Researcher: The target is a sigma-70 family RNA polymerase sigma factor from an Anaerolineales bacterium, possibly just one domain: MTISQTTSPYTTLQEQTDEALAQLARQDYAAFAALYRRYVTRVYRYCYSQTGNGQDAEDCTSQTFLAALEQIGRFRGQGSFAAWLFGIARRRCQDVGRRQARRQEVDQPPEMVDTAFEELIGLSYRQELLGCVERRLRTMTADRQEVLRLRFWAGLSTKETARVMRKGESAVKMLLARAVADLRERCLDET

The starting binder is a nanobody, numbered sequentially rather than by an antibody scheme: QVQLVESGGALVQPGGSLRLSCAASGFTRIFSIMRWYRQAPGKEREWVAGMMLLGDITSYEDSVKGRFTISRDDARNTVYLQMNSLKPEDTAVYYCNVYGRNDYWGQGTQVTVSS

Backbone model:
């Protein structure tokens, strides 16, 4: 029986919780790089779902992580690091979204992070479905759009989504149910 | 010190191919986006393609999707733009850009697509 063992710093970092890595990242760029690797695709997908194009999504993603690095000392370890990070991403994407009206094109929507979307919606994942979802999102209320984006492109839990949106967990569940019902109604191709 | 050196620009016929290279050094890769921009005479510089160096995320402007591919060689600190099915409207000076903590630009390489 061994009393203790030392593992590779990179292997050990990848195995640590987000909150442990966030504490280390105050003084250690390798810990921050580990958080970046965990979240960069989810942040990019969320930003893309807001901005509709790759350049703006890249800008928002980069600005999110630069702000996170600058503010990492302010993350108190209370609650989810993911919710804290996507709070930053939300603010950055809102700024870019206000400028989006100057651009005339919309890229194809990115793949959703959470495969449980099919189970929740009751629809098969397909490119046609993603196109319908993206079009319908543009006509929903802002809160319904955001709950879908945080849940299915950012991959946040209902609790984490509630924290980002500064709403009660019950309110988030109700918003999600309404948004899902709207998508089912508008995007089902019934015989 | 950040250095960006583009190469590979040339005169080609419509339908031809070129590969641009950007040798990039002296920056922290964790937050960096490597990008290609282009500027045609009398026009504003426009974004063409981007690659987030950590995470393997690439993106393209609509008019080049399926024709252009951004890639990298980490051992050489080089980013490439493979340009296929070139059209006269692709004629421009192509710039390599590193976006992150700071915004750095190369000197540009001329691509001309004409008969």
């Amino acid at each position: 029986m061994t009393i203790s063992q030392t593992t590779s710093p990179y292997t050990t970092l990848q195995e640590q919780t987000d909150e442990a890595l966030a504490q280390l990242a105050r003084q250690d760029y390798a810990a921050f790089a580990a958080l970046y690797r965990r979240y960069v695709t989810r942040v990019y997908r969320y930003c893309y779902s807001q901005t509709g194009n790759g350049q703006d999504a890249e800008d928002c993603t980069s600005q999110t992580f630069l702000a996170a690095l600058e503010q990492i000392g302010r993350f108190r370890g209370q609650g989810s690091f993911a919710a804290w990070l996507f709070g930053i991403a939300r603010r950055r994407c809102q700024d870019v979204g206000r400028r989006q009206a100057r651009r005339q094109e919309v890229d194809q929507p990115p793949e959703m992070v959470d495969t449980a979307f099919e189970e929740l919606i009751g629809l098969s994942y397909r490119q046609e479905l993603l196109g319908c979802v993206e079009r319908r999102l543009r006509t929903m209320t802002a809160d319904r759009q955001e709950v879908l984006r945080l849940r299915f492109w950012a991959g946040l839990s209902t609790k984490e989504t509630a924290r980002v949106m500064r709403k009660g967990e019950s309110a988030v569940k109700m918003l999600l149910a309404r948004a899902v019902a709207d998508l089912r109604e508008r995007c089902l191709d019934e015989t | 010190q950040v250095q960006l050196v583009e190469s590979g620009g040339a005169l080609v016929q419509p339908g031809g191919s070129l590969r641009l290279s950007c040798a990039a050094s002296g920056f922290t890769r964790i937050f960096s986006i490597m990008r290609w921009y282009r500027q045609a005479p009398g026009k504003e510089r426009e974004w063409v393609a981007g690659m987030m160096l950590l995470g393997d995320i690439t993106s393209y402007e609509d008019s080049v999707k399926g024709r252009f591919t951004i890639s990298r060689d980490d051992a050489r600190n080089t980013v490439y733009l493979q340009m296929n099915s070139l059209k006269p409207e692709d004629t421009a000076v192509y710039y390599c850009n590193v976006y992150g903590r700071n915004d750095y630009w190369g000197q540009g390489t001329q691509v001309t697509v004409s008969s």

Where does it sit?

Modeller: On a mostly helical surface. These structures are models, and every binding effect is predicted from them rather than measured. The binder's Phe31, in CDR1, lies against the target's Phe32, Tyr36, Phe65, Leu66 and Leu69. CDR2 reaches the target's stretch from Tyr36 to Tyr44, while CDR1, CDR3 and the framework meet a polar strip of Gln55, Glu58 and Asp59.

Researcher: I can only afford variants that improve binding. Does Arg35→Tyr with Tyr99→Met qualify?

Modeller: It doesn't; predicted binding falls sharply. The binder's Arg35, in CDR1, forms salt bridges with the target's Glu58 and Asp59. Its Tyr99, in CDR3, rests against Asp59 and hydrogen-bonds to Gln63. The variant has no reliable placement. Losing both a positive charge and a hydroxyl beside an acidic patch is a plausible cause, though the two mutations can't be separated.

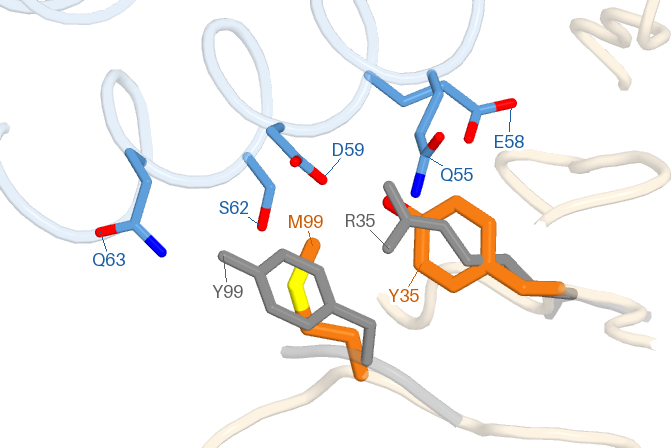
Arg35→Tyr and Tyr99→Met overlaid on the earlier pose, with old side chains gray, new ones orange and target residues, including Glu58, Asp59 and Gln63, blue. Each close-up shows one of several predicted models, with close polar atoms joined by dashes; the text goes by what most predictions agree on, which may be fewer bonds.

Researcher: Does Gly55→Phe with Ile57→Pro do anything to binding?

Modeller: Yes, it is predicted to weaken it. In CDR2, Gly55 only grazes the target's Val40, while Ile57 nestles against Val40, Thr41 and Tyr44. The variant's position is uncertain, so its contacts can't be read. Either a large ring replacing glycine or a backbone-constraining proline could disturb the loop.

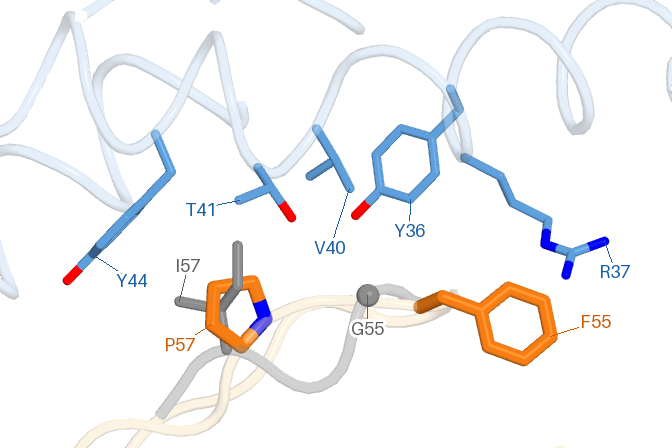
Gly55→Phe and Ile57→Pro near the target's Val40, Thr41 and Tyr44.

Researcher: Characterise the outcome of Ile57→Tyr alone.

Modeller: Severely impaired binding, by prediction. Isoleucine's fit against the target's Val40, Thr41 and Tyr44 gives way to no dependable pose. I infer that this spot suits a compact, branched hydrocarbon better than a long ring with a polar tip. The starting design remains the running best.

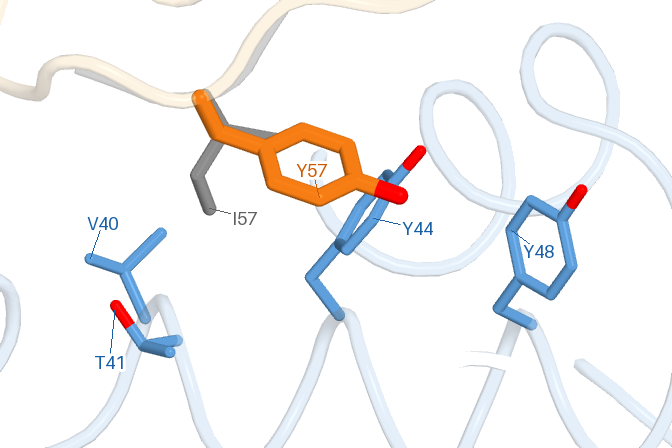
Ile57→Tyr overlaid on the earlier pose, beside the target's Val40, Thr41, Tyr44 and Tyr48.

Researcher: Should Leu54→Asp with Gly55→Ser be avoided?

Modeller: No, it boosts predicted binding, and this variant becomes the running best. Leu54, in CDR2, lies against the target's Tyr36 and Arg37; aspartate instead makes a salt bridge with Arg37. Ser55 only brushes Tyr36 and Val40. The backbone of the binder's Leu53 also gains a hydrogen bond to Tyr36, while its Ile30 leaves the target's Ala33. Charge pairing is an attractive explanation, but serine may help shape the loop, so the credit belongs to the pair.

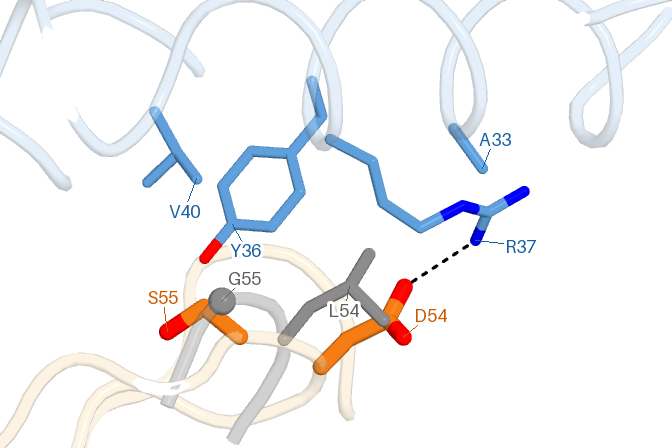
Leu54→Asp and Gly55→Ser beside the target's Tyr36, Arg37 and Val40.

Researcher: Does Gly50→Tyr with Asp54→Met earn a place as an improvement?

Modeller: It doesn't; predicted binding drops steeply, and no convincing pose emerges. Methionine cannot keep Asp54's salt bridge to the target's Arg37. Gly50, in CDR2, just reaches the target's Glu58, and a tyrosine there may crowd the interface. Either mutation could be responsible.

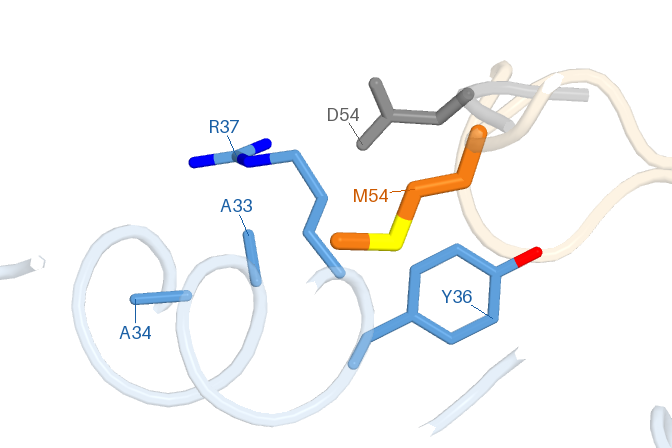
Asp54→Met overlaid on the earlier pose, near the target's Tyr36 and Arg37.

Researcher: Does Ile33→Met with Gly100→Arg affect binding at all?

Modeller: Yes, the prediction is weaker binding. Ile33, in CDR1, sits against the target's Glu58 and Ser62, and methionine extends that to Asp59. In CDR3, Gly100 skims Ser62, Gln63 and Leu66, whereas arginine lies against Leu66. The binder's Ile30 regains Ala33, but its Arg35 loses the Glu58 salt bridge and a hydrogen bond to Gln55's backbone, and its Tyr99 no longer rests on Asp59. The added contacts seem to come at the expense of the polar network.

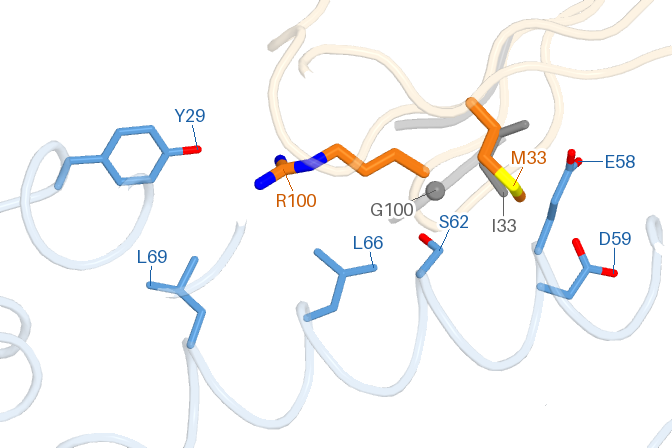
Ile33→Met and Gly100→Arg with the target's Glu58, Asp59, Ser62 and Leu66.

Researcher: How would you characterise Arg101→Lys?

Modeller: Essentially unchanged binding in the prediction. Arg101, in CDR3, has a salt bridge with the target's Glu70; lysine gives that up and only grazes Leu66. The binder's Ile30 picks up Ala33 and Tyr36, while its Trp47 loses Gly54. Either that bridge is worth little or the other shifts offset it. The running best keeps arginine.

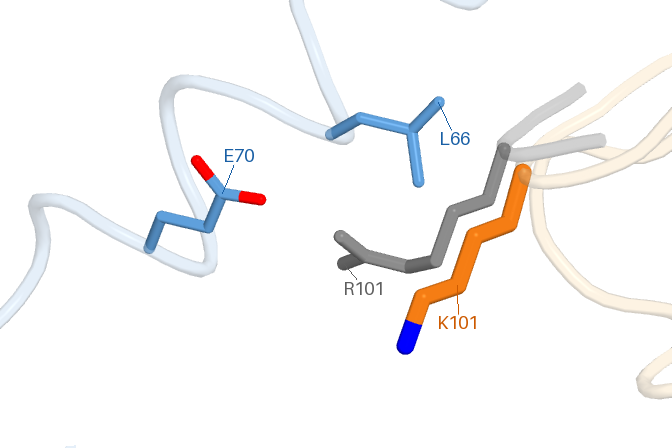
Arg101→Lys near the target's Leu66 and Glu70.

Researcher: Should I steer clear of Ile33→Met with Arg35→Asn?

Modeller: Yes, predicted binding drops heavily, and the nanobody has no trustworthy position. Asparagine is short and neutral, so it cannot reproduce Arg35's salt bridges to the target's Glu58 and Asp59, and may not reach Gln55's backbone. Both variants replacing Arg35 fare very badly, which suggests it matters. Each carries a second mutation, however, here one that alters the packing against Glu58 and Ser62.

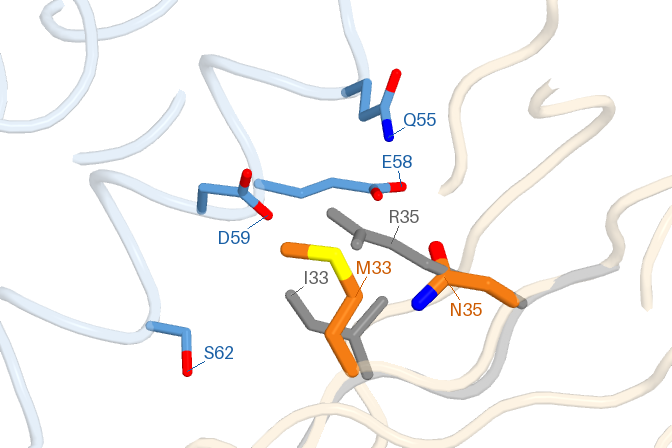
Ile33→Met and Arg35→Asn overlaid on the earlier pose, by the target's Gln55, Glu58, Asp59 and Ser62.

Researcher: If only gains count, does Phe31→Thr with Ser55→Ala qualify?

Modeller: It doesn't; computed binding goes far down, with no credible pose. The binder's Phe31 fits among the target's Phe32, Tyr36, Phe65, Leu66 and Leu69, and its backbone hydrogen-bonds to Ser62. Small, polar threonine would leave much of that hydrophobic surface uncovered. Ser55 has only slight contact with Tyr36 and Val40, so I suspect position 31, without being able to isolate it.

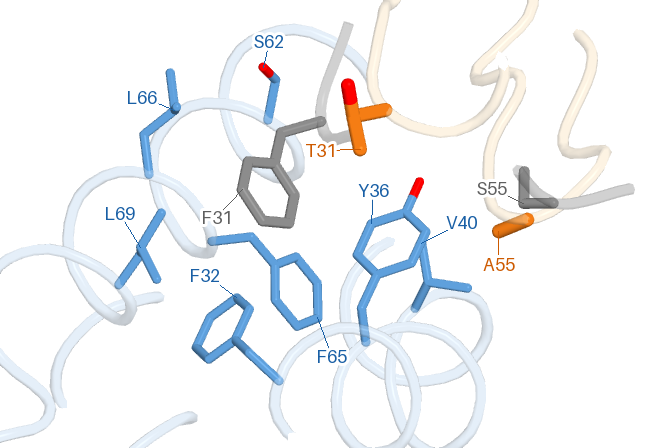
Phe31→Thr and Ser55→Ala overlaid on the earlier pose, with the target's Phe32, Tyr36, Val40, Phe65 and Leu69.

Researcher: Does Phe31→Leu with Ser55→Tyr make any difference?

Modeller: Yes, it greatly weakens predicted binding, again without a settled placement. Leucine is hydrophobic but lacks the broad, flat face that phenylalanine offers the target's aromatic cluster. That fits a need for a ring at 31, although tyrosine at 55 could also crowd the target's Tyr36 and Val40.

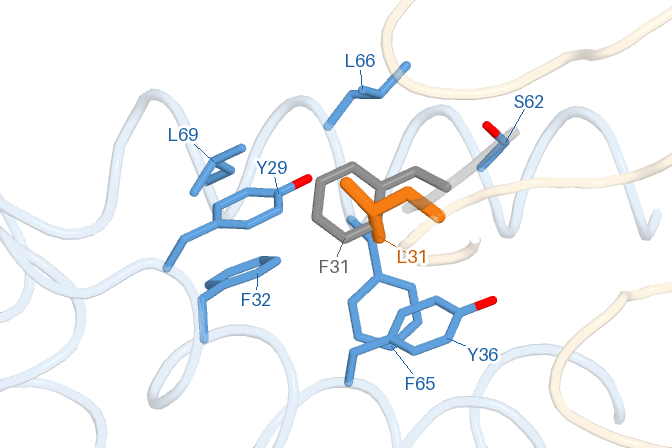
Phe31→Leu among the target's Phe32, Tyr36, Phe65, Leu66 and Leu69.

Researcher: Characterise Gly50→His on its own.

Modeller: Strongly impaired binding is predicted. Glycine's glancing contact with the target's Glu58 is replaced by no dependable pose at all. Since the variant with tyrosine here also does very poorly, I infer there is little room for a ring. A residue with hardly any contact may matter because of the space it leaves.

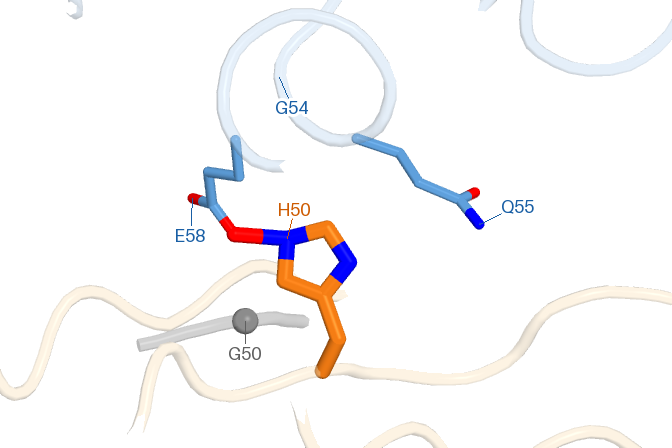
Gly50→His near the target's Gly54, Gln55 and Glu58.

Researcher: Is Leu53→Ile with Ile57→Pro one to avoid?

Modeller: Yes, predicted binding drops a long way. Position 53, in CDR2, keeps its backbone hydrogen bond to the target's Tyr36. But where Ile57 sits snugly on Val40 and Tyr44, proline only skims Thr41 and Tyr44, and the binder's Met52 loses its hold on Glu58. Looser CDR2 packing is a likely cause, consistent with the other replacements of Ile57, though Ile53 may contribute.

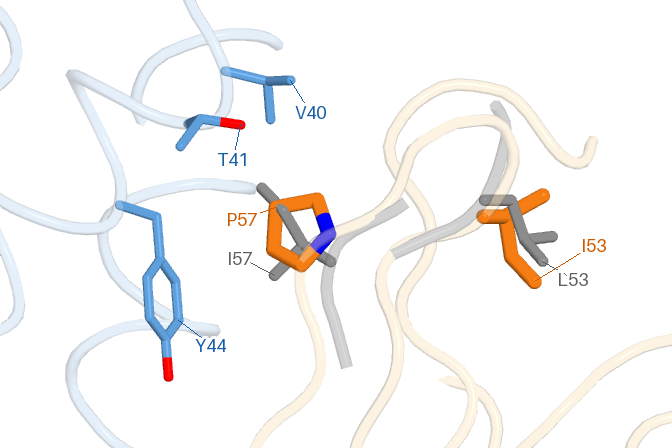
Leu53→Ile and Ile57→Pro, with the target's Val40, Thr41 and Tyr44.

Researcher: Does Gly100→Arg alone qualify as a gain?

Modeller: It doesn't; predicted binding is flat, so the running best keeps glycine. Arginine turns faint contacts with the target's Ser62, Gln63 and Leu66 into packing against Leu66. The binder's Arg101 also meets Leu66, and its Ile30 meets Ala33 and Tyr36. The contacts don't explain why this brings no benefit. The result does suggest that the earlier loss with Ile33→Met and Gly100→Arg comes from the methionine, alone or in combination.

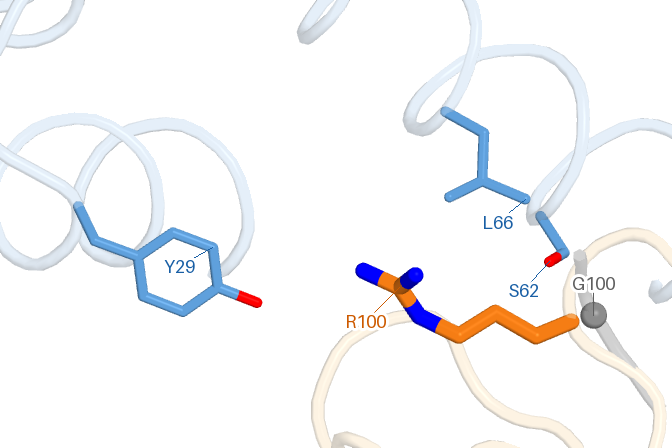
Gly100→Arg near the target's Tyr29, Ser62 and Leu66.

Researcher: Does Met52→Phe do anything to binding?

Modeller: Yes, it is predicted to strengthen it, and this variant becomes the running best. Met52, in CDR2, lies against the target's Glu58, Thr61 and Ser62. Phenylalanine keeps the first two and adds Val40 and Tyr44, so its rigid ring probably helps by spanning the gap to that hydrophobic patch. CDR1 shifts too. The binder's Ile30 gains Ala33 and Tyr36, and its Ile33 leaves Ser62. Its Phe31 gains Tyr29 but loses Leu66 and the backbone hydrogen bond to Ser62.

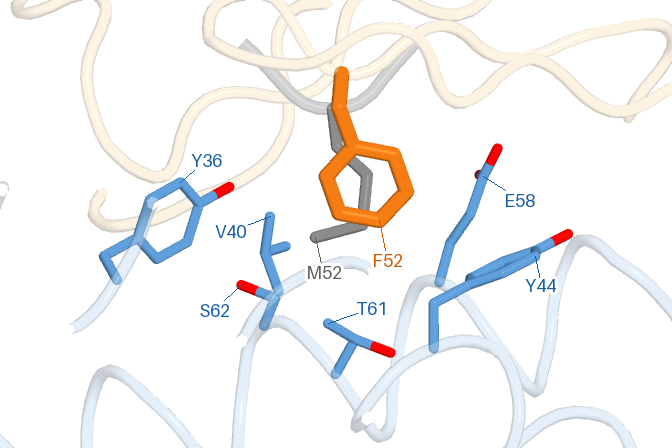
Met52→Phe among the target's Val40, Tyr44, Glu58, Thr61 and Ser62.

Researcher: And how would you characterise Ile33→Val?

Modeller: Binding is predicted to be about unchanged, so isoleucine stays. Valine still rests on the target's Glu58. The binder's Phe31 recovers Leu66 and its Ser62 hydrogen bond, and its Tyr37 settles against Gln55, but its Phe52 loses Val40. Position 33 appears to accept a shorter branched side chain more readily than a long, flexible methionine.

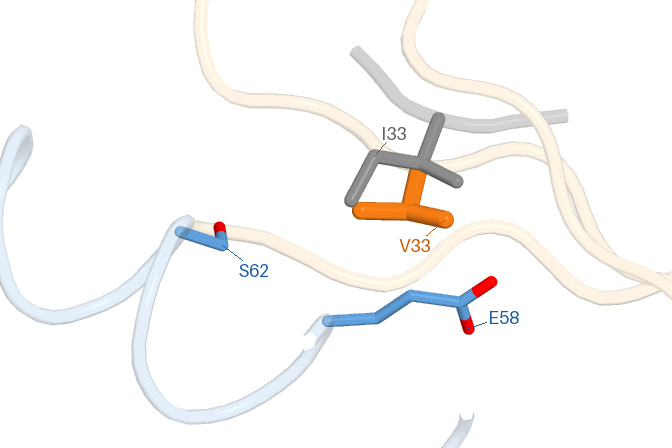
Ile33→Val beside the target's Glu58 and Ser62.

Researcher: Which design is best overall?

Modeller: The one carrying Met52→Phe, Leu54→Asp and Gly55→Ser. Its interface is modelled with confidence, and it is predicted to bind far better than the starting design: QVQLVESGGALVQPGGSLRLSCAASGFTRIFSIMRWYRQAPGKEREWVAGMFLDSDITSYEDSVKGRFTISRDDARNTVYLQMNSLKPEDTAVYYCNVYGRNDYWGQGTQVTVSS

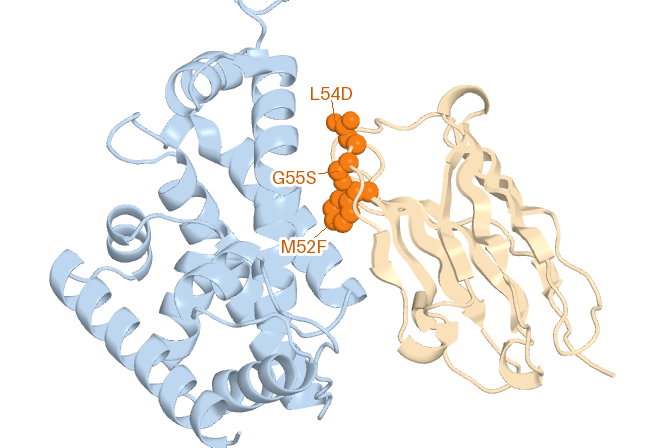
The final complex, with the target pale blue, the binder pale orange and the side chains that differ from the start as orange spheres.

Researcher: What does this target want from a binder?

Modeller: The predictions favor hydrophobic packing alongside matched charges. The packing comes from phenylalanine at binder position 31, against the target's Tyr29, Phe32, Tyr36 and Leu69, and from phenylalanine at 52 and isoleucine at 57, both against Val40 and Tyr44. For charge, they favor arginine at 35 facing the target's Glu58 and Asp59, supported by the binder's Tyr99, and aspartate at 54 facing Arg37, with serine at 55. The evidence for 31, 35, 54, 55 and 99 comes from paired mutations, so it is less direct.

They favor keeping glycine at 50 and a compact, branched residue at 33. Arginine at 100 and lysine at 101 are tolerated without predicted gain. They argue against rings at 50, tyrosine or proline at 57 and, more tentatively, methionine at 33, bulk at 55, a smaller side chain at 31 or losing the positive charge at 35.